# Designing a minibinder for a Streptomyces primase/polymerase domain protein

The target is a DNA primase/polymerase bifunctional N-terminal domain-containing protein from Streptomyces.

Target sequence: MLRRRRMEADIRIARWLASSITEPDFAYEDWQRGRPAVLRVGVRFDAVKMHPNLVHAALGVTGVTDVVDAMPVMIGGPVVAHPGPWYHALVPVGTCARWGEPYGTMLGVGGWLKVPHPSNRGTSDVHWASPVVAPGQLCDPGDVAALLRAGAGKLGDNA

Starting binder: MARLRLSEEQIEELEAAGREHGIFGDITDPEDIRKAILLGAADIKAGDRDDEGGYRAAVVAILER

A model of the two together, with the target as the first chain:
Amino acid sequence: MLRRRRMEADIRIARWLASSITEPDFAYEDWQRGRPAVLRVGVRFDAVKMHPNLVHAALGVTGVTDVVDAMPVMIGGPVVAHPGPWYHALVPVGTCARWGEPYGTMLGVGGWLKVPHPSNRGTSDVHWASPVVAPGQLCDPGDVAALLRAGAGKLGDNA
Amino acid sequence: MARLRLSEEQIEELEAAGREHGIFGDITDPEDIRKAILLGAADIKAGDRDDEGGYRAAVVAILER
């Protein structure tokens, strides 16, 4: 068990996430109340909104626990699940401007995203489907694109 | 914390502008919308140019009334 090191990492990760807004205390207050924080997109991360049908087809699973188990294997970076479920992969700032894929909706500068505390790995309706394990860790946009293309291929094969 | 104070009327106008310009994404909870409005307006007033230009112009106009 890496409990002390994990807690220390979560503190640094939470600080990094909260630095997305000029008033980080709003984020800490939300997280203390068990709520996701309202964070600004385009400051520390852009986001790719992923349709649940594509994600579930690509992973071959649909249940919350199964997705949490499979997503990190498929995408080695942070992904937030929202009710629906909708999924948001956190990607480098600037990805929105370069996104040429037919799948996925980019969220960039000017946008807002609800983001759970780093420790929330599946106990609430907004949770990490794939965890952030270090400050500044982001998904490779190519991996996100590949997941979505795989999902689209599976859906086309099995109409 | 106590940097930008908005009237309820200003918040309603900013919410309408934000919806028109699509800045809230999938956020629907009224308390979360209010936070995005307060944080975004504070950034715009401070001269931070991270926002969508049409929304920025609307915010400036509302805050100056």
């Amino acid at each position: 068990m890496l409990r002390r090191r994990r807690m220390e990492a979560d503190i640094r990760i939470a600080r990094w996430l909260a630095s997305s807004i000029t008033e980080p205390d709003f984020a800490y207050e939300d997280w203390q109340r068990g709520r996701p924080a309202v964070l600004r997109v385009g400051v520390r991360f852009d986001a790719v909104k992923m349709h649940p049908n594509l994600v579930h087809a690509a992973l071959g699973v649909t249940g919350v626990t199964d997705v949490v188990d499979a997503m990190p294997v498929m995408i080695g970076g942070p992904v937030v699940a929202h009710p629906g479920p909708w999924y948001h992969a956190l990607v480098p700032v600037g990805t929105c401007a370069r996104w040429g894929e037919p799948y996925g909706t980019m969220l960039g500068v000017g946008g807002w995203l609800k983001v759970p505390h780093p420790s929330n790995r599946g106990t609430s309706d907004v949770h990490w489907a794939s965890p952030v394990v270090a400050p500044g860790q982001l998904c490779d946009p190519g991996d996100v694109a590949a997941l979505l293309r795989a999902g689209a291929g599976k859906l086309g094969d099995n109409a | 914390m106590a940097r930008l104070r908005l009237s309820e009327e200003q918040i309603e106008e900013l919410e309408a502008a934000g919806r028109e310009h699509g800045i809230f994404g999938d956020i629907t909870d009224p308390e979360d919308i209010r936070k995005a409005i307060l944080l975004g307006a504070a950034d715009i007033k401070a001269g931070d140019r991270d926002d969508e230009g049409g929304y920025r112009a609307a915010v400036v106009a509302i805050l100056e009334r």

All structures and outcomes here are computed rather than measured, so real binding may differ.

1. How does the D29G variant bind compared with its parent, the best design so far? It is predicted to bind more weakly. Asp29, in a binder loop, forms a salt bridge with target Arg35, whereas glycine makes no lasting contact. Losing the charge pair probably explains the drop, though glycine may also loosen the loop. Asp29 stays.

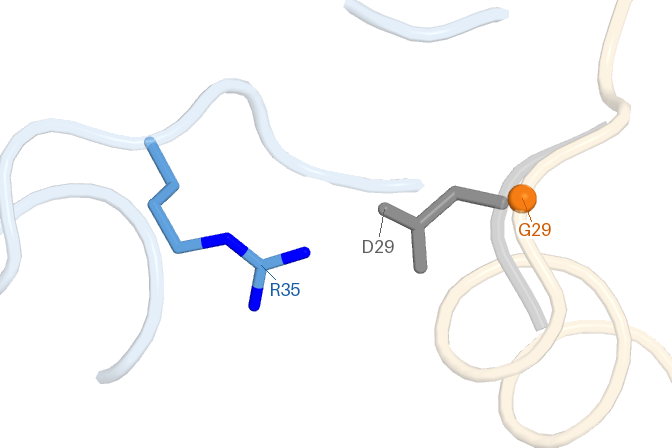
D29G near target Arg35, with the old side chain in gray, the new one in orange and target residues in blue. Here and below, any dashes link polar atoms that lie close in one sampled model; the text follows the consensus of the predictions, so the two can differ.

2. Does the D32Y variant lose or gain affinity? It loses predicted affinity. Asp32, in the binder's second helix, pairs with target Arg35 and Lys114 and rests against Val38. Tyrosine still touches Val38 and Lys114, and it packs against and hydrogen-bonds to target Pro36, but the salt bridges are gone. This basic patch seems to value charge over aromatic bulk, and Asp32 stays.

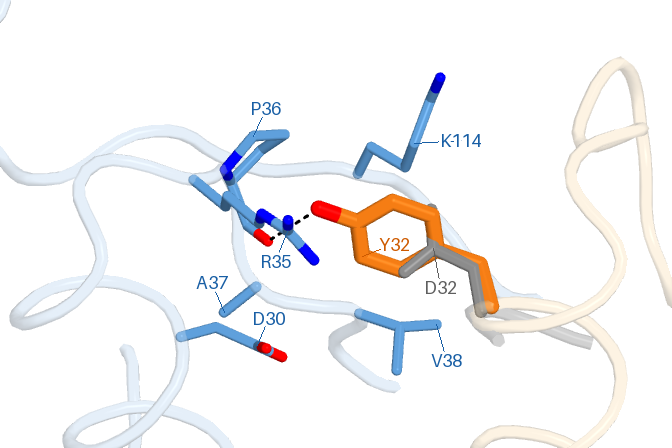
D32Y among target Arg35, Pro36, Val38 and Lys114.

3. Should the combination of I23L, I27V, K35A and A36N be avoided? Yes, predicted binding drops sharply. In the parent, binder Ile23 makes a backbone hydrogen bond with target Trp112, Ile27 and Ala36 lie against that same residue, and Lys35 pairs with target Asp30. The variant cannot be placed reliably on the target, so its contacts are unknown. Disturbing the cluster around Trp112 is a plausible cause, but no single edit can be blamed. None is kept.

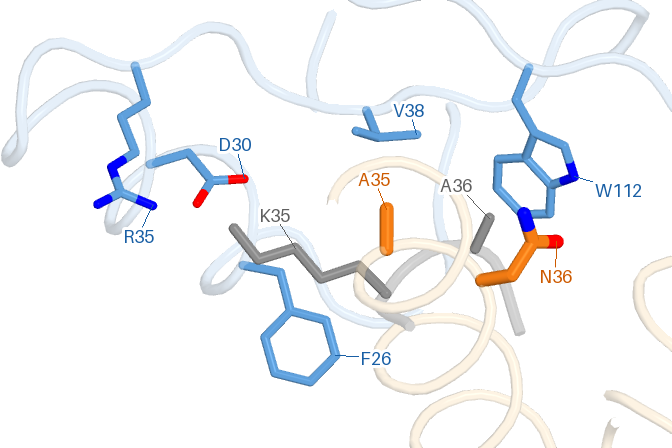
K35A and A36N near target Asp30, Val38 and Trp112.

4. How does a variant with R3W, D32E, K35P and L39Y compare with the parent? It is expected to bind far more weakly. Binder Arg3 only grazes the target, but Asp32 and Lys35 make salt bridges, and Leu39 nestles against target Ile21, Phe26 and Trp112. The model finds no convincing arrangement for the new complex. Proline could disrupt the second helix and tyrosine could crowd the leucine's site, though these effects cannot be separated. The parent stands.

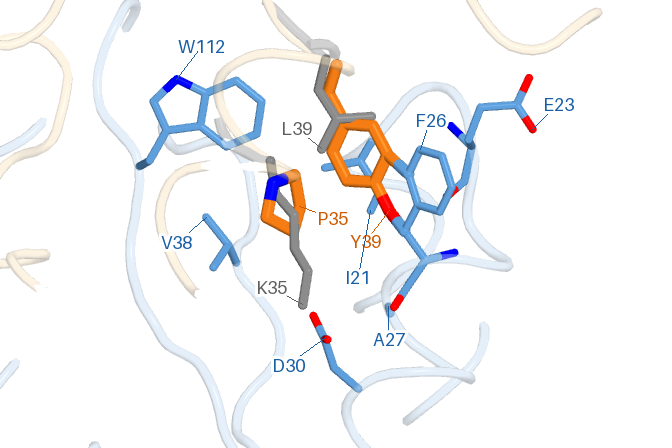
L39Y and K35P near target Ile21, Phe26, Asp30 and Trp112.

5. Does R3Q cost or add affinity? Neither, according to the prediction. Arg3, in a loop at the binder's N-terminus, brushes target Glu23, and glutamine brushes Phe26 instead. Binder Met1 gains contact with Phe26 while Lys35 loses touch with target Val38. These small shifts appear to matter little, and Arg3 remains.

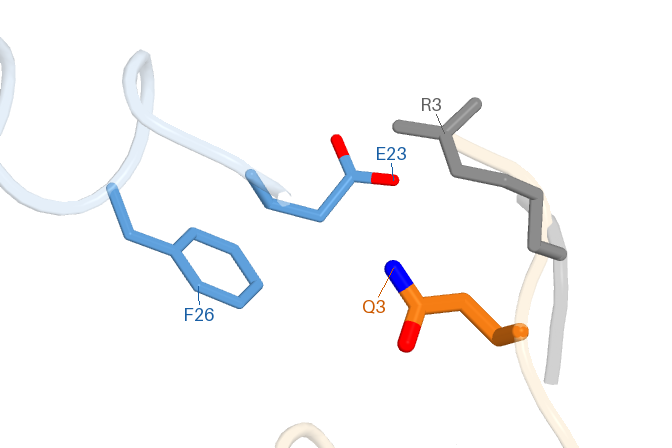
R3Q beside target Glu23 and Phe26.

6. Should I23Y be avoided? No, it boosts predicted binding. Ile23, in a binder loop, lies against target Gly110 and bonds to Trp112 through the backbone. Tyrosine packs against Trp112 and hydrogen-bonds to both it and target Arg40, while binder Asp51 and Glu52 settle against target Val109 and Gly110. A ring with a polar tip seems well suited to a site that is both aromatic and polar. This variant becomes the parent.

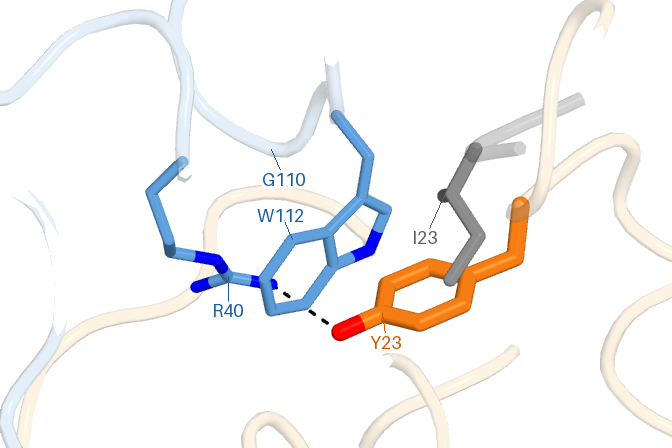
I23Y with target Arg40, Gly110 and Trp112.

7. How does the R3N variant bind relative to the new parent? It is modelled to bind about as well. Here binder Arg3 lies on target Phe26 and pairs with Glu29, whereas asparagine only skims Glu23. Binder Lys35 picks up contact with Phe26, which may compensate, or the salt bridge may be too exposed to contribute much. The edit is not adopted.

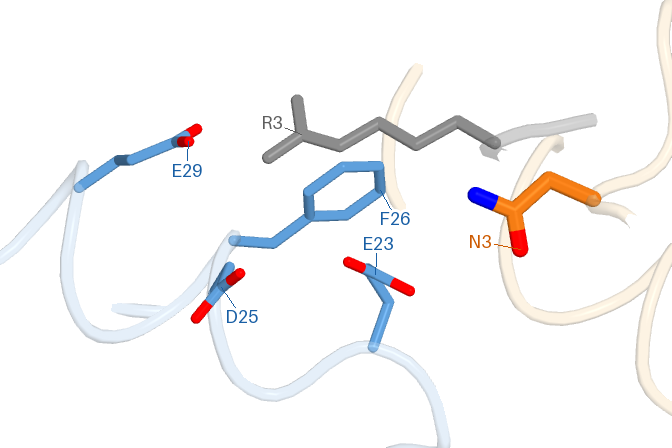
R3N near target Glu23, Phe26 and Glu29.

8. Do Y23I, D51P, G54A and A61E together lower or raise affinity? They lower it in the prediction. Isoleucine gives up the hydrogen bonds of binder Tyr23 and its close fit against target Trp112. Pro51 loses the aspartate's contact with target Val109, and binder Asp50 no longer pairs with target Arg40. Positions 54 and 61, in the third helix, stay clear of the target. Undoing I23Y probably accounts for some of the loss, although the other edits may contribute. All are dropped.

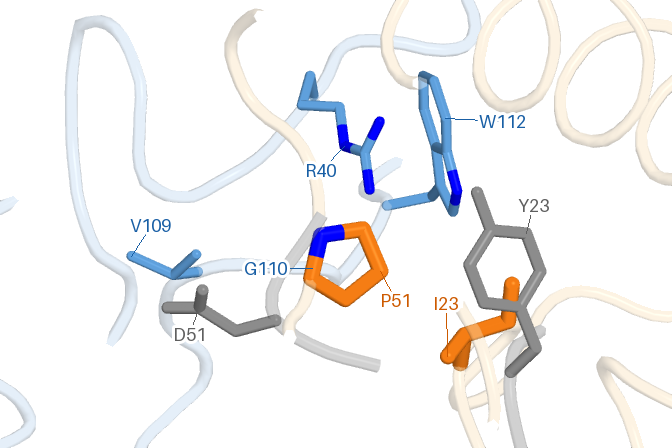
Y23I and D51P near target Arg40, Val109, Gly110 and Trp112.

9. Is A36I an edit to avoid? No, binding is predicted to improve. In the binder's second helix, Ala36 touches only target Trp112, while isoleucine also reaches Val38. A larger, branched hydrocarbon probably fills this nonpolar space better. The gain comes even though binder Tyr23 loses its hydrogen bond to Trp112. Ile36 is carried forward.

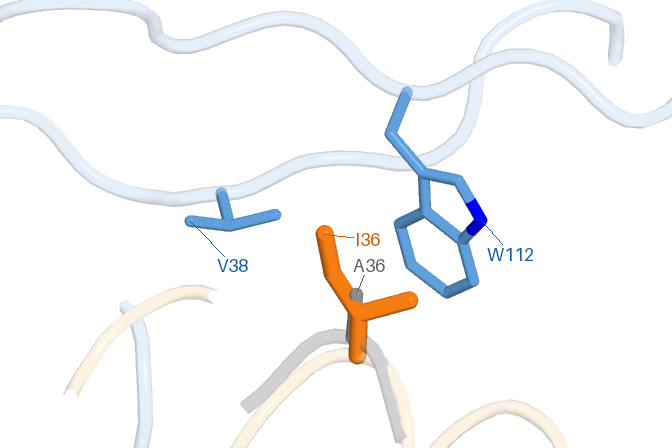
A36I against target Val38 and Trp112.

10. How does the A46R variant compare with the parent? Its expected binding is about the same. Ala46, late in the binder's second helix, makes no persistent contact, while arginine reaches far enough to hydrogen-bond with target Thr22. Such a bond may barely repay the cost of fixing a flexible side chain in place. The parent is unchanged.

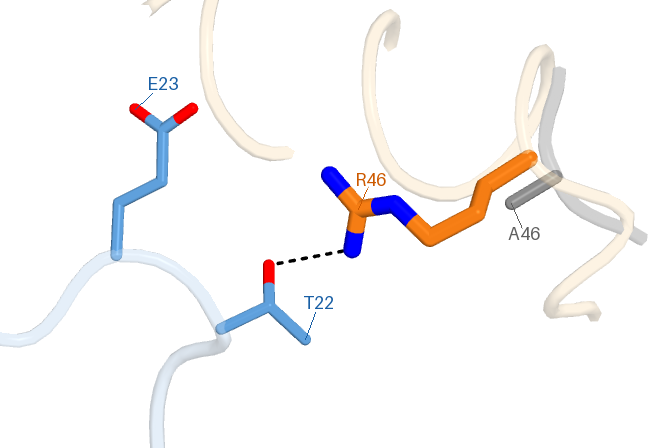
A46R near target Thr22 and Glu23.

11. Does the G40D variant lose or gain affinity? It is computed to lose affinity. Gly40, in the binder's second helix, lightly touches target Arg40 and Trp112. Aspartate forms a salt bridge with that arginine, but binder Tyr23 loses its bond to Arg40 and bonds to Trp112 instead. Fitting a charged group into this close space may cost more than the salt bridge returns. Glycine stays.

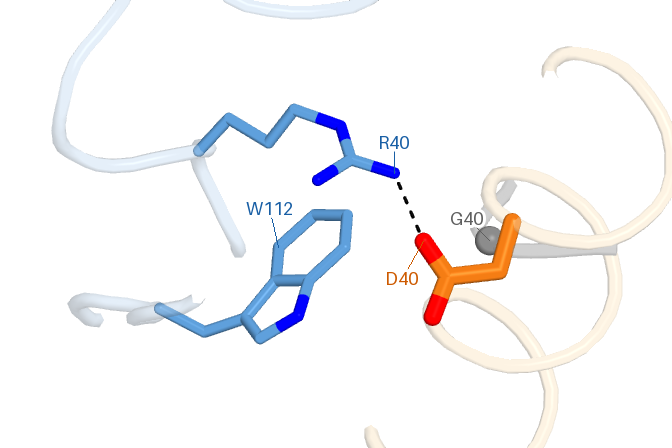
G40D beside target Arg40 and Trp112.

12. Should A61R be avoided? Not necessarily, since it is predicted to be neutral. Position 61 lies in the binder's third helix, where neither alanine nor arginine engages the target, so the added charge has no evident partner. The parent keeps Ala61.

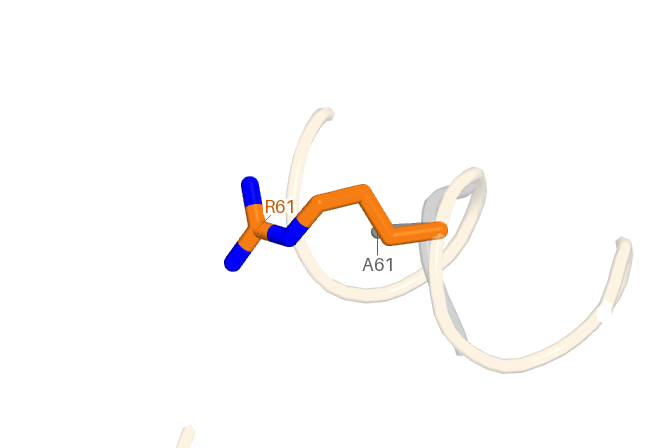
A61R, with no target residue close enough to be drawn.

13. How does a variant with R19K, A46R, D48L and D50L bind? It is predicted to bind more tightly than the parent, where none of these positions holds a steady contact. Binder Leu50, in a loop, now packs against target Arg40 and Val43 and makes backbone hydrogen bonds involving Arg40 and Gly110. Binder Arg46 bonds to target Thr22 and pairs with Glu23, Leu48 grazes Thr22, and Lys19 stays out of contact. Tyr23 also trades its bond to target Arg40 for one to Trp112. Since A46R alone was neutral, a better-seated loop around Leu50 is a reasonable explanation, but no variant isolates it. All four edits enter the parent.

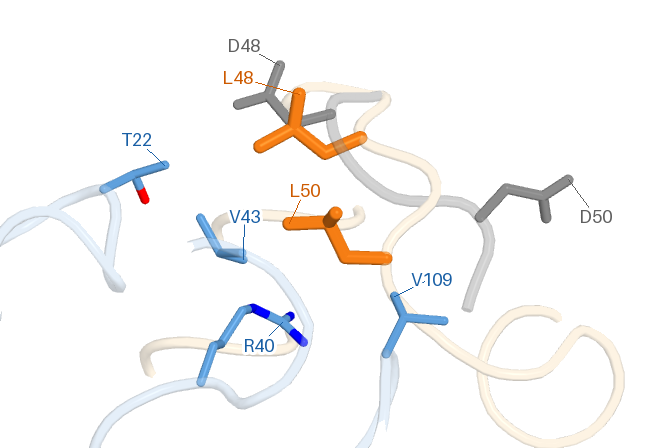
D50L and D48L near target Thr22, Arg40, Val43 and Val109, with the old binder laid onto the new pose.

14. Does K35R weaken or strengthen binding? The prediction shows no clear change. Lysine and arginine at this position in the binder's second helix both lie on target Phe26, pair with Asp30 and sit near the like charge of Arg33. Either long, positive side chain appears to do the job, and Lys35 is retained.

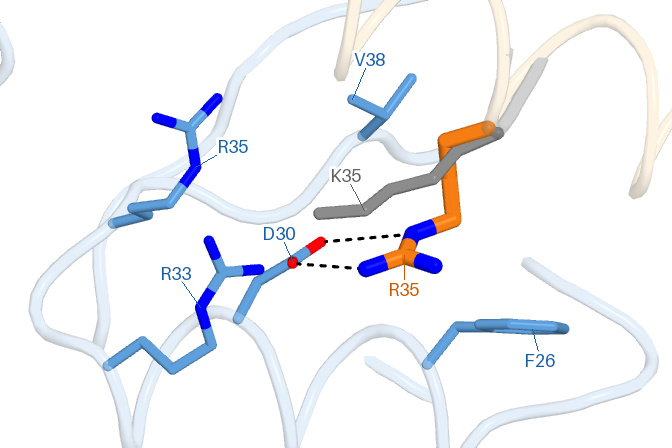
Binder edit K35R among target Phe26, Asp30, Arg33 and Arg35.

15. Should I36V be avoided? Not necessarily, as modelled binding is much the same. Valine keeps the contact with target Trp112 but no longer reaches Val38, and binder Leu50 loses its backbone bond to target Arg40. This suggests that the earlier gain over alanine owes more to branched bulk beside Trp112 than to touching Val38. Ile36 stays.

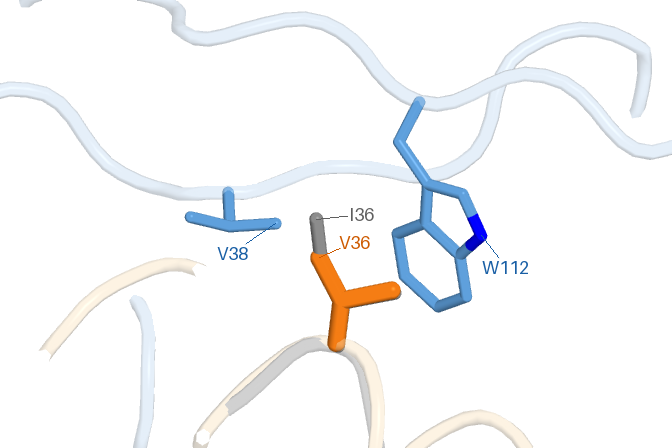
I36V beside target Val38 and Trp112.

16. How does the Y23F variant bind compared with the parent? It is expected to bind more weakly. Phenylalanine still packs against target Trp112, but the hydrogen bond made by binder Tyr23 disappears. Because the side chains differ only by a hydroxyl, that group probably supplies part of tyrosine's advantage. Tyr23 stays.

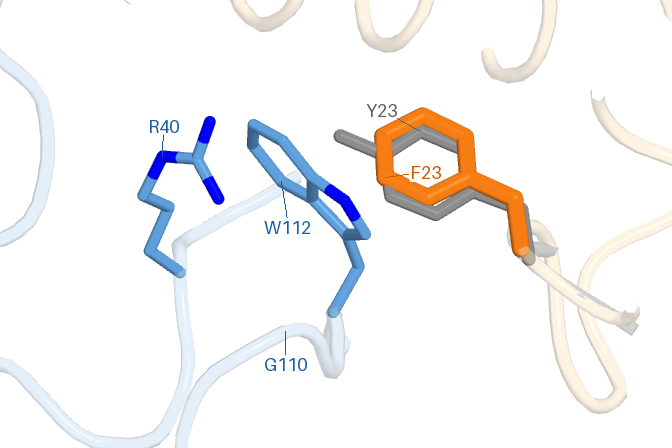
Y23F with target Arg40, Gly110 and Trp112.

The best design is variant 13, which carries R19K, I23Y, A36I, A46R, D48L and D50L. It has a confidently modelled interface and is predicted to bind far better than the starting binder.

Final binder: MARLRLSEEQIEELEAAGKEHGYFGDITDPEDIRKIILLGAADIKRGLRLDEGGYRAAVVAILER

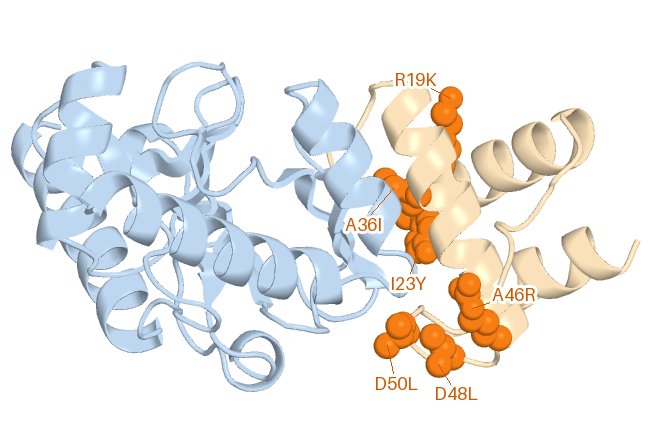
The final complex, with the target in pale blue, the binder in pale orange and side chains that differ from the start as orange spheres.

The predictions favor a binder that gathers nonpolar side chains around target Trp112. Binder Tyr23 offers both a ring and a hydroxyl, and position 36 does well with isoleucine or valine. Ile27 and Leu39 complete the cluster, although neither was tested alone.

Around this core, the predictions favor complementary charges: binder Asp29 and Asp32 facing target Arg35 and Lys114, and lysine or arginine at binder position 35 facing target Asp30. In the final model, binder Asp43 and Asp51 also pair with target Arg40. Leu50 beside target Val43 and Arg46 beside target Glu23 are favored only as part of a group of edits. Binder positions 3 and 61 seem tolerant.

The predictions argue against removing the acids at binder positions 29 and 32, dropping the hydroxyl of Tyr23, or putting aspartate in place of Gly40, despite the salt bridge it makes. The combinations that change several central contacts at once, including one with a proline in the second helix, fare worst.